The target was a glycosyltransferase 2-like domain-containing protein from Bacillota, and the sequence used may be a single domain of it.

Target sequence: MERISVIVPVYNVQKYLDRCVDSIVKQTYPNLEIILVDDGSKDNSGTMCDGYTDSRIKVIHKANAGLGMARNSGIEMATGQYIMFVDSDDYIDLDMIEKLYSDLIKAKADTAIGGFKRVFSNHTDNFLL

The site was a largely hydrophobic stretch of exposed strand with helices on either side. The starting design was a minibinder of 63 residues.

Starting sequence: MIILFYYKGKPLAMRFDKKTGEVSFIGKEFSDEEIELVEYAASQFDEEIKKKILKAYEKFKKQ

Modelled complex:
């Protein structure tokens, strides 16, 4: 079961952050690395990030530079081969990551079988570039 | 690394090189609906990476 890094950029979302994080920690897919990137929040969001106790949670605090740069910081910390983003003002169904990973494995297997057939028939490598 | 996007019930997988910022797409063949998903993926990044994603999509489309 591959590690999936869930990157959550956080900026001034104190009203929604608990719901977002709760939905991630309760996922049916267990092998998660959860990276909260506080993009210099002015409200209680940054303090809330530090208050979560799930051992899979890591927190980055940085100066505000926009959520795109916050996502970049999350990518730099991430150790999973697979990465996904979750918006901090949203939440996800408890089986969403499990379903997404299952769909990815099916698509990757189909792509690998197709690429494998292409390699046998036209010498295309298995690297999906 | 592989970055996963999920937009309007559709997954997209994108290979991303941390060191170079190079981007390539993984997976199934295109439909017109893929451009919306690619634009969603691009919107998650700063302008520099966004441009690389859109450029990679144009290359991928031409293959």

The binder's first strand paired with the target's, making backbone hydrogen bonds from Ile2 and Leu4 to target Gln81 and Ile83. Binder side chains met target Tyr82, Leu100 and Leu104 on one side, and target Arg71, Ile75 and Phe85 on the other. All complexes described here were modeled, so the binding outcomes are predictions rather than measurements. Each candidate was made from the best design so far and compared with it.

The binder was first altered by Ile3→Thr/Ala13→Leu. Ile3, in the first strand, had rested on target Phe85, while Ala13, in the second, only grazed target Leu104. The predicted grip on the target loosened, and the starting design stayed. No reliable pose emerged. A small, polar threonine may have covered Phe85 poorly, but the two edits could not be separated.

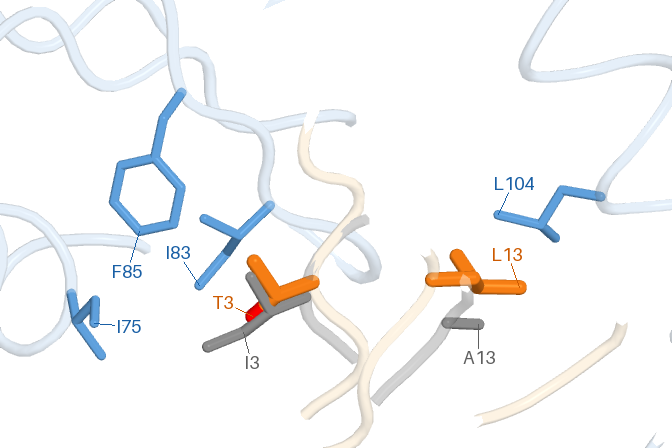
Ile3→Thr/Ala13→Leu near target Ile75, Ile83, Phe85 and Leu104, with old side chains in gray, new ones in orange and target residues in blue. Only one of the repeated predictions is pictured each time, with dashes for its possible hydrogen bonds; the text follows the consensus of the predictions, so the two can differ.

Ala13→Phe came next, on its own, at the position that had just reached target Leu104. In this variant the modeled interaction was strengthened, and the edit was carried forward. Phe13 lay against target Leu100, Asp103, Leu104 and Ala107, so the ring probably covered helix surface that a methyl group had left bare. The pose shifted, with binder Ile3 gaining target Ile83 and binder Lys18 losing its hydrogen bond to the backbone of target Glu76.

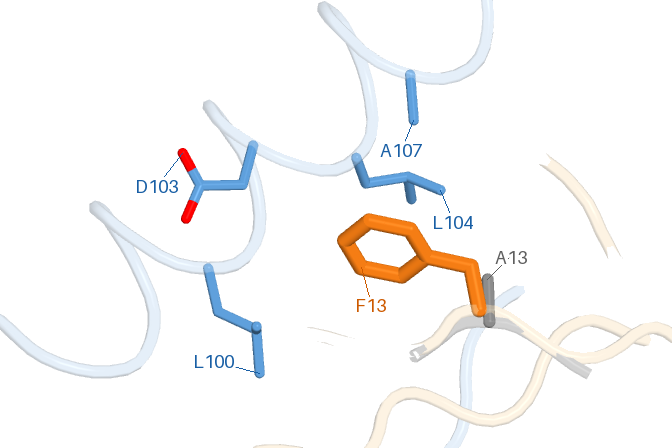
Ala13→Phe beside target Leu100, Asp103, Leu104 and Ala107.

Phe25→Ala shortened a third-strand residue that had no consistent contact with the target. The prediction was that this would compromise binding, and it was not kept. The binder moved, Ala25 brushed target Val119 and Leu128, and binder Phe45 came off target Phe85. The ring at position 25 may have supported the binder's own fold and so positioned the interface indirectly.

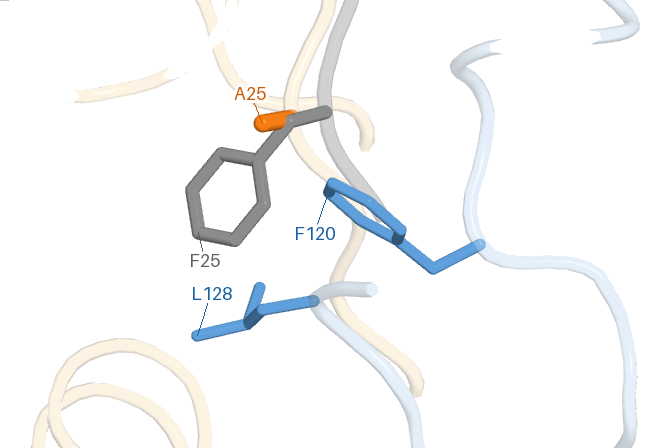
Phe25→Ala with target Phe120 and Leu128.

Leu4→Gln/Pro11→Arg/Arg15→Leu changed the first two strands. Leu4 had nestled against target Tyr82, Leu100 and Leu104 while bonding to the backbone of target Ile83. Pro11 had skimmed target Leu100 and Asp103, and Arg15 had no regular partner. Predicted binding was sharply down, with no dependable pose, and the set was dropped. A polar amide in the hydrophobic patch around position 4 was a plausible cause, though not an isolated one.

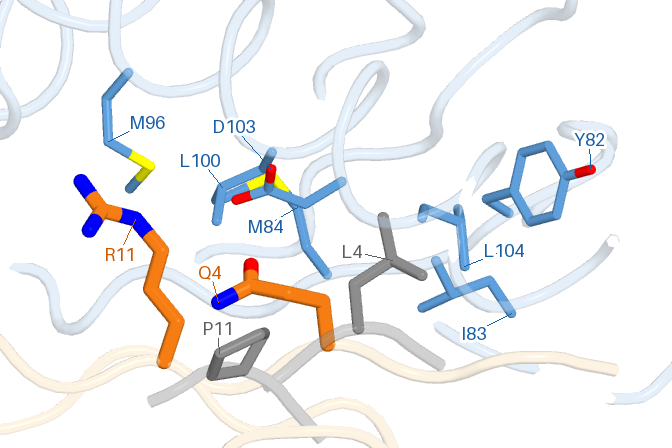
Leu4→Gln/Pro11→Arg near target Tyr82, Ile83, Leu100, Asp103 and Leu104.

Phe45→His replaced a loop residue that had leaned on target Phe85. The binder bearing it underperformed the best design so far in the prediction and was set aside. The model could not place it with confidence. Histidine is aromatic but smaller and more polar, which suggested that this spot favored a fully nonpolar ring.

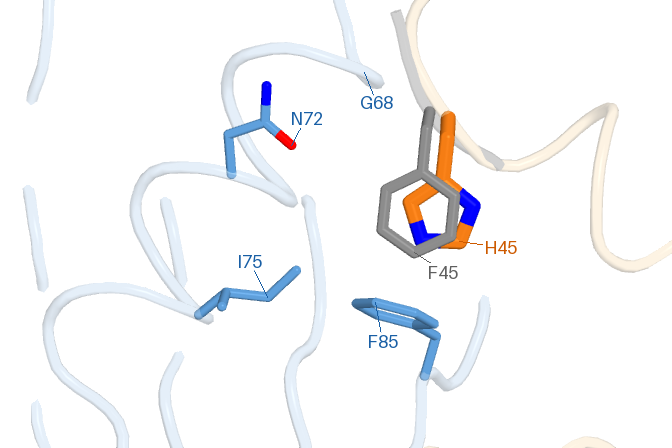
Phe45→His near target Gly68, Asn72, Ile75 and Phe85.

Leu4→Ala/Ile26→Thr trimmed two side chains. Leu4 had filled the space by target Tyr82, Leu100 and Leu104, and Ile26, in the third strand, had lightly touched target Ala107, Lys108 and Thr111. The computed grip slackened, and neither edit was retained. The pose was uncertain. Both edits removed hydrophobic bulk from the same flank of the site, and either might have been responsible.

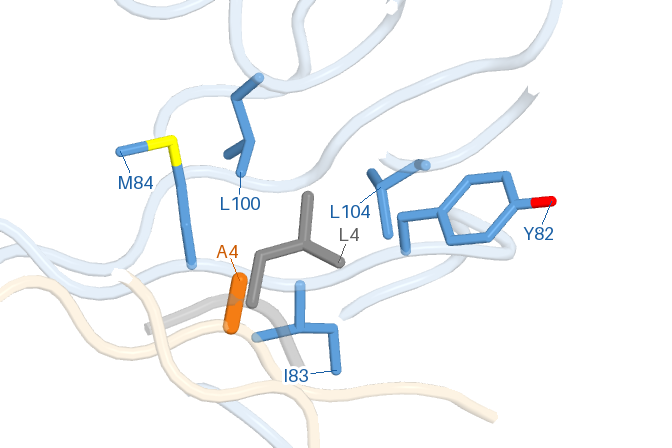
Leu4→Ala near target Tyr82, Ile83, Met84, Leu100 and Leu104.

Glu29→Trp/Gln44→Glu/Phe45→Leu followed. Glu29 sat in a loop with no lasting target contact. Gln44, in the first helix, had hydrogen-bonded to target Arg71 and packed against it and target Phe85, which Phe45 also touched. The predicted interaction was greatly weakened, and the candidate was discarded without a credible pose. Glutamate might have paired with Arg71, but any such benefit was evidently outweighed. Losing the ring at position 45 was one suspect among the three edits.

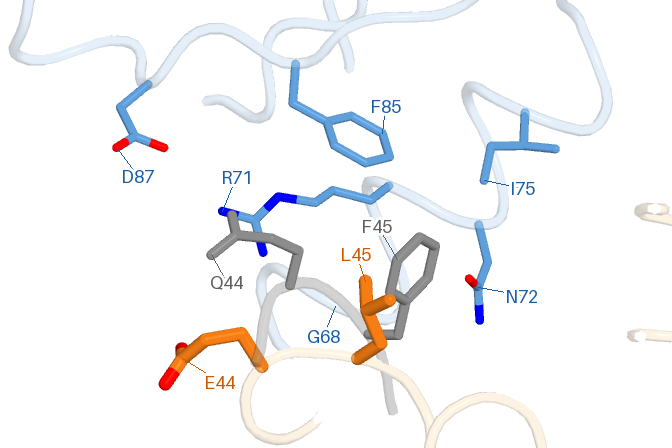
Gln44→Glu/Phe45→Leu, laid onto the earlier design's pose, near target Arg71, Asn72, Ile75 and Phe85.

Lys18→Gly removed a loop side chain that had lain on target Ile75 and hydrogen-bonded to the backbones of target Ile75 and Ala78. Binding was expected to be essentially untouched, and Lys18 stayed. Gly18 made no steady contact, and in a shifted pose binder Leu4 reached target Ile4. The lysine's bonds may have been worth little because water competes for exposed groups, or the new packing may have compensated.

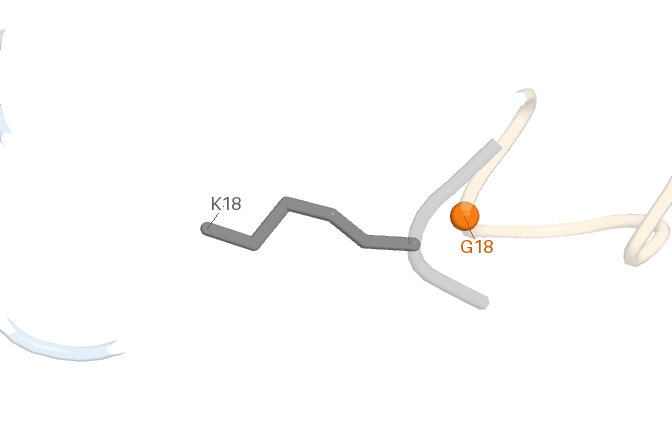
Lys18→Gly, with the old binder laid onto the new pose and no target residue close enough to be drawn.

Arg15→Ala altered a second-strand residue without a stable partner on the target. The predicted call was flat, and the edit was not adopted. Ala15 found no partner either, so the long, charged side chain apparently added little to this interface.

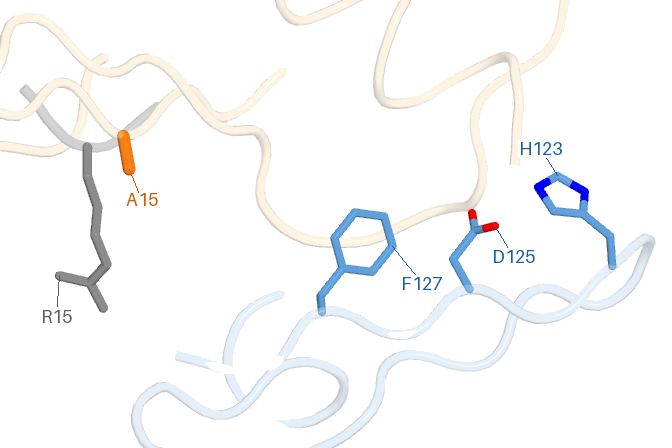
Arg15→Ala with target His123, Asp125 and Phe127.

Phe16→Gln changed the next residue along, which had only grazed target Ile75. This binder was computed to perform like the best design so far, and Phe16 remained. Gln16 had no consistent target contact, and binder Lys18 lost both its packing and its hydrogen bond with Ile75. This again suggested that these contacts at the rim carried little weight.

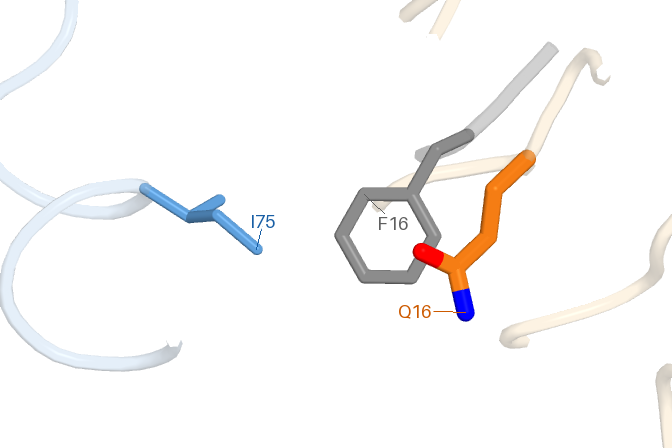
Phe16→Gln beside target Ile75.

Ile26→Lys put a charge where isoleucine had skimmed target Ala107, Lys108 and Thr111. The modeled hold on the target loosened, so Ile26 stayed. The binder shifted, leaving Lys26 faintly touching target Phe116 and Phe127. Binder Ile3 lost target Ile83, and binder Gln44 lost target Phe85. Repulsion from target Lys108, or the loss of a branched hydrophobic side chain that suits a strand, could have unsettled the pose.

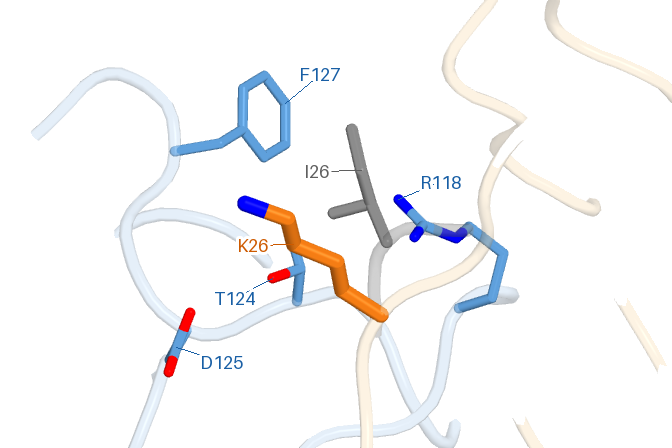
Ile26→Lys, with the old binder laid onto the new pose, near target Arg118, Thr124, Asp125 and Phe127.

Ile3→Leu/Phe13→Trp reshaped two hydrophobic contacts. Ile3 had packed against target Ile83 and Phe85, and Phe13 against target Leu100, Asp103, Leu104 and Ala107. The predicted interaction was much weaker, and the pair was rejected. No trustworthy pose was found. Since both replacements were hydrophobic, shape was the likelier problem: tryptophan may have been too large, or leucine may have branched in the wrong place.

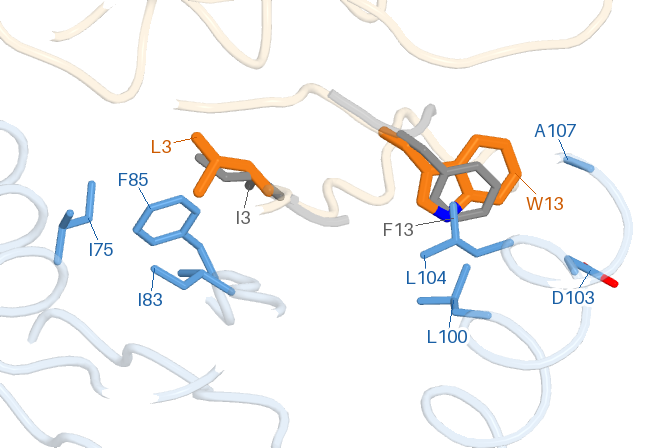
Ile3→Leu/Phe13→Trp near target Ile83, Phe85, Leu100, Asp103, Leu104 and Ala107.

Ile2→Val/Tyr6→Glu/Gln44→His touched three parts of the interface. Ile2 had bonded to the backbones of target Gln81 and Ile83 and rested on target Tyr82. Tyr6, in the same strand, had met target Leu100, and Gln44 had hydrogen-bonded to target Arg71 while packing on it and target Phe85. The model indicated that binding would improve, and all three edits were carried forward. Val2 and Glu6 kept their predecessors' contacts, while His44 kept the packing without the hydrogen bonds. The contacts did not explain the gain, and no single edit could be credited.

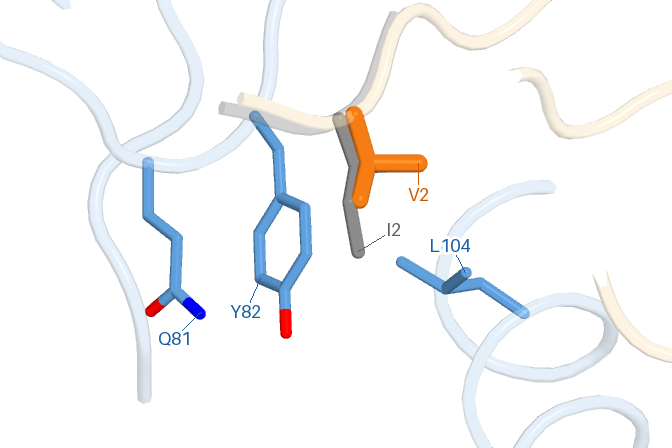
Ile2→Val beside target Gln81, Tyr82 and Leu104.

Phe13→Tyr/Phe45→Tyr added a hydroxyl to each of two rings. Phe13 had covered target Leu100, Asp103, Leu104 and Ala107, and Phe45 had earlier been seen against target Phe85. Predicted binding fell steeply, no pose was convincing, and both phenylalanines stayed. A hydroxyl needs room and, if buried, a hydrogen-bond partner, and at least one position may have lacked these.

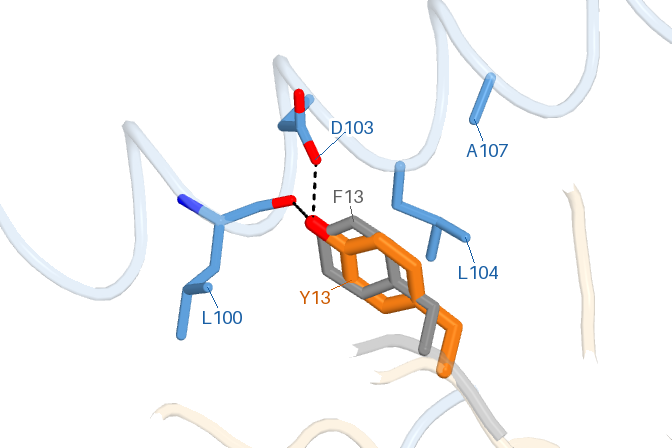
Phe13→Tyr beside target Leu100, Asp103, Leu104 and Ala107.

Leu4→Met/Phe60→Leu paired an interface edit with one in the second helix. Leu4 had packed against target Tyr82, Leu100 and Leu104, whereas Phe60 had no regular target contact. The binder bearing both outperformed the best design so far in the prediction and replaced it. Met4 kept those contacts and the backbone bond to target Ile83, and also reached target Ile4 and Met84. Leu60 stayed off the target. The longer, flexible methionine probably filled the patch more completely, although an indirect effect of Leu60 could not be excluded.

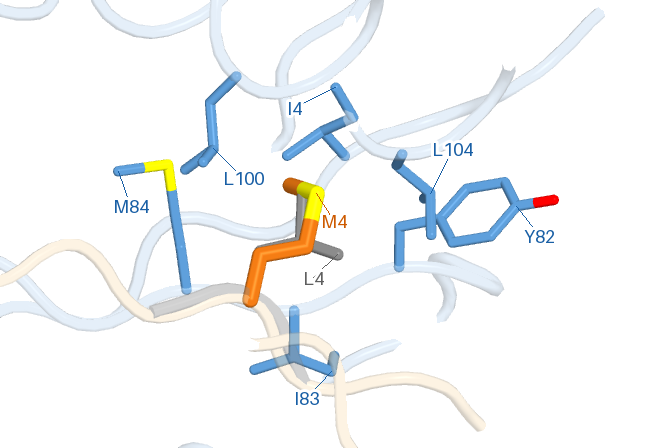
Leu4→Met among target Ile4, Tyr82, Ile83, Met84, Leu100 and Leu104.

Val2→Ala shrank the residue that had rested on target Tyr82 and bonded to the backbones of target Gln81 and Ile83. The predicted grip loosened greatly, and Val2 was retained. Ala2 still met Tyr82 and Ile83 but lost the bond to Gln81, and binder Glu6 lost a contact it had by then formed with target Met96. Valine and isoleucine both favor strand geometry, so alanine may have let the end of the pairing fray.

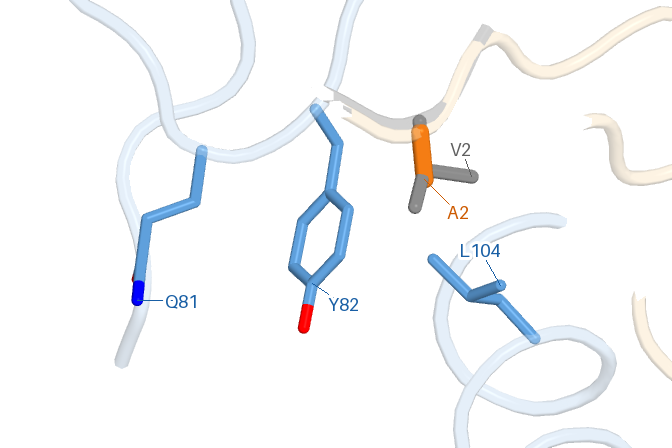
Val2→Ala beside target Gln81, Tyr82 and Leu104.

Met4→Leu/Phe13→Ala restored two starting residues. Met4 had touched target Ile4, Tyr82, Met84, Leu100 and Leu104, and Phe13 had covered the adjoining target helix. The modeled interaction was greatly weakened, and the reversal was not kept. Leu4 held only target Leu104 and the backbone bond to target Ile83, while Ala13 barely reached Leu104. In the shifted pose, binder Phe45 regained target Phe85, but binder Glu6 and Ile26 lost target Met96 and Ala107, respectively. The smaller pair probably left the hydrophobic patch underfilled.

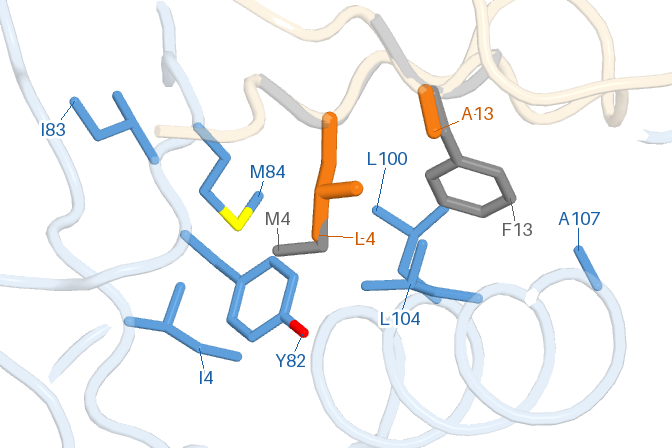
Met4→Leu/Phe13→Ala near target Ile4, Tyr82, Met84, Leu100, Leu104 and Ala107.

The best design overall carried Ile2→Val/Leu4→Met/Tyr6→Glu/Ala13→Phe/Gln44→His/Phe60→Leu. It was predicted to bind far better than the starting design, with a confidently modeled interface.

Final sequence: MVIMFEYKGKPLFMRFDKKTGEVSFIGKEFSDEEIELVEYAASHFDEEIKKKILKAYEKLKKQ

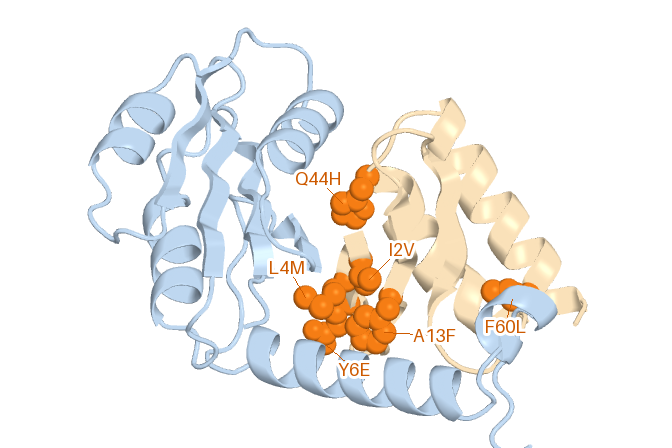
The whole final complex, with the target in pale blue, the binder in pale orange and side chains that differ from the start as orange spheres.

The predictions favored a binder whose first strand paired with target Gln81 and Ile83, with hydrophobic side chains on both faces. Position 2 preferred a branched residue, valine or isoleucine, over alanine. On one flank, methionine at 4 and phenylalanine at 13 together covered the patch around target Tyr82, Leu100 and Leu104, with isoleucine at 26 against target Ala107 and Lys108. On the other, Ile3, Phe5 and His44 gathered around target Phe85. Hydrogen bonds to target Arg71 appeared dispensable, and positions 15, 16 and 18 each tolerated a very different residue.

The predictions argued against lysine at 26, histidine at 45 and alanine at 25, even though binder Phe25 and Phe45 had no steady target contact in the final model. More tentatively, because these edits came only in combinations, they disfavored small or polar residues at 4, threonine or leucine at 3, leucine, tyrosine or tryptophan at 13, and leucine or tyrosine at 45.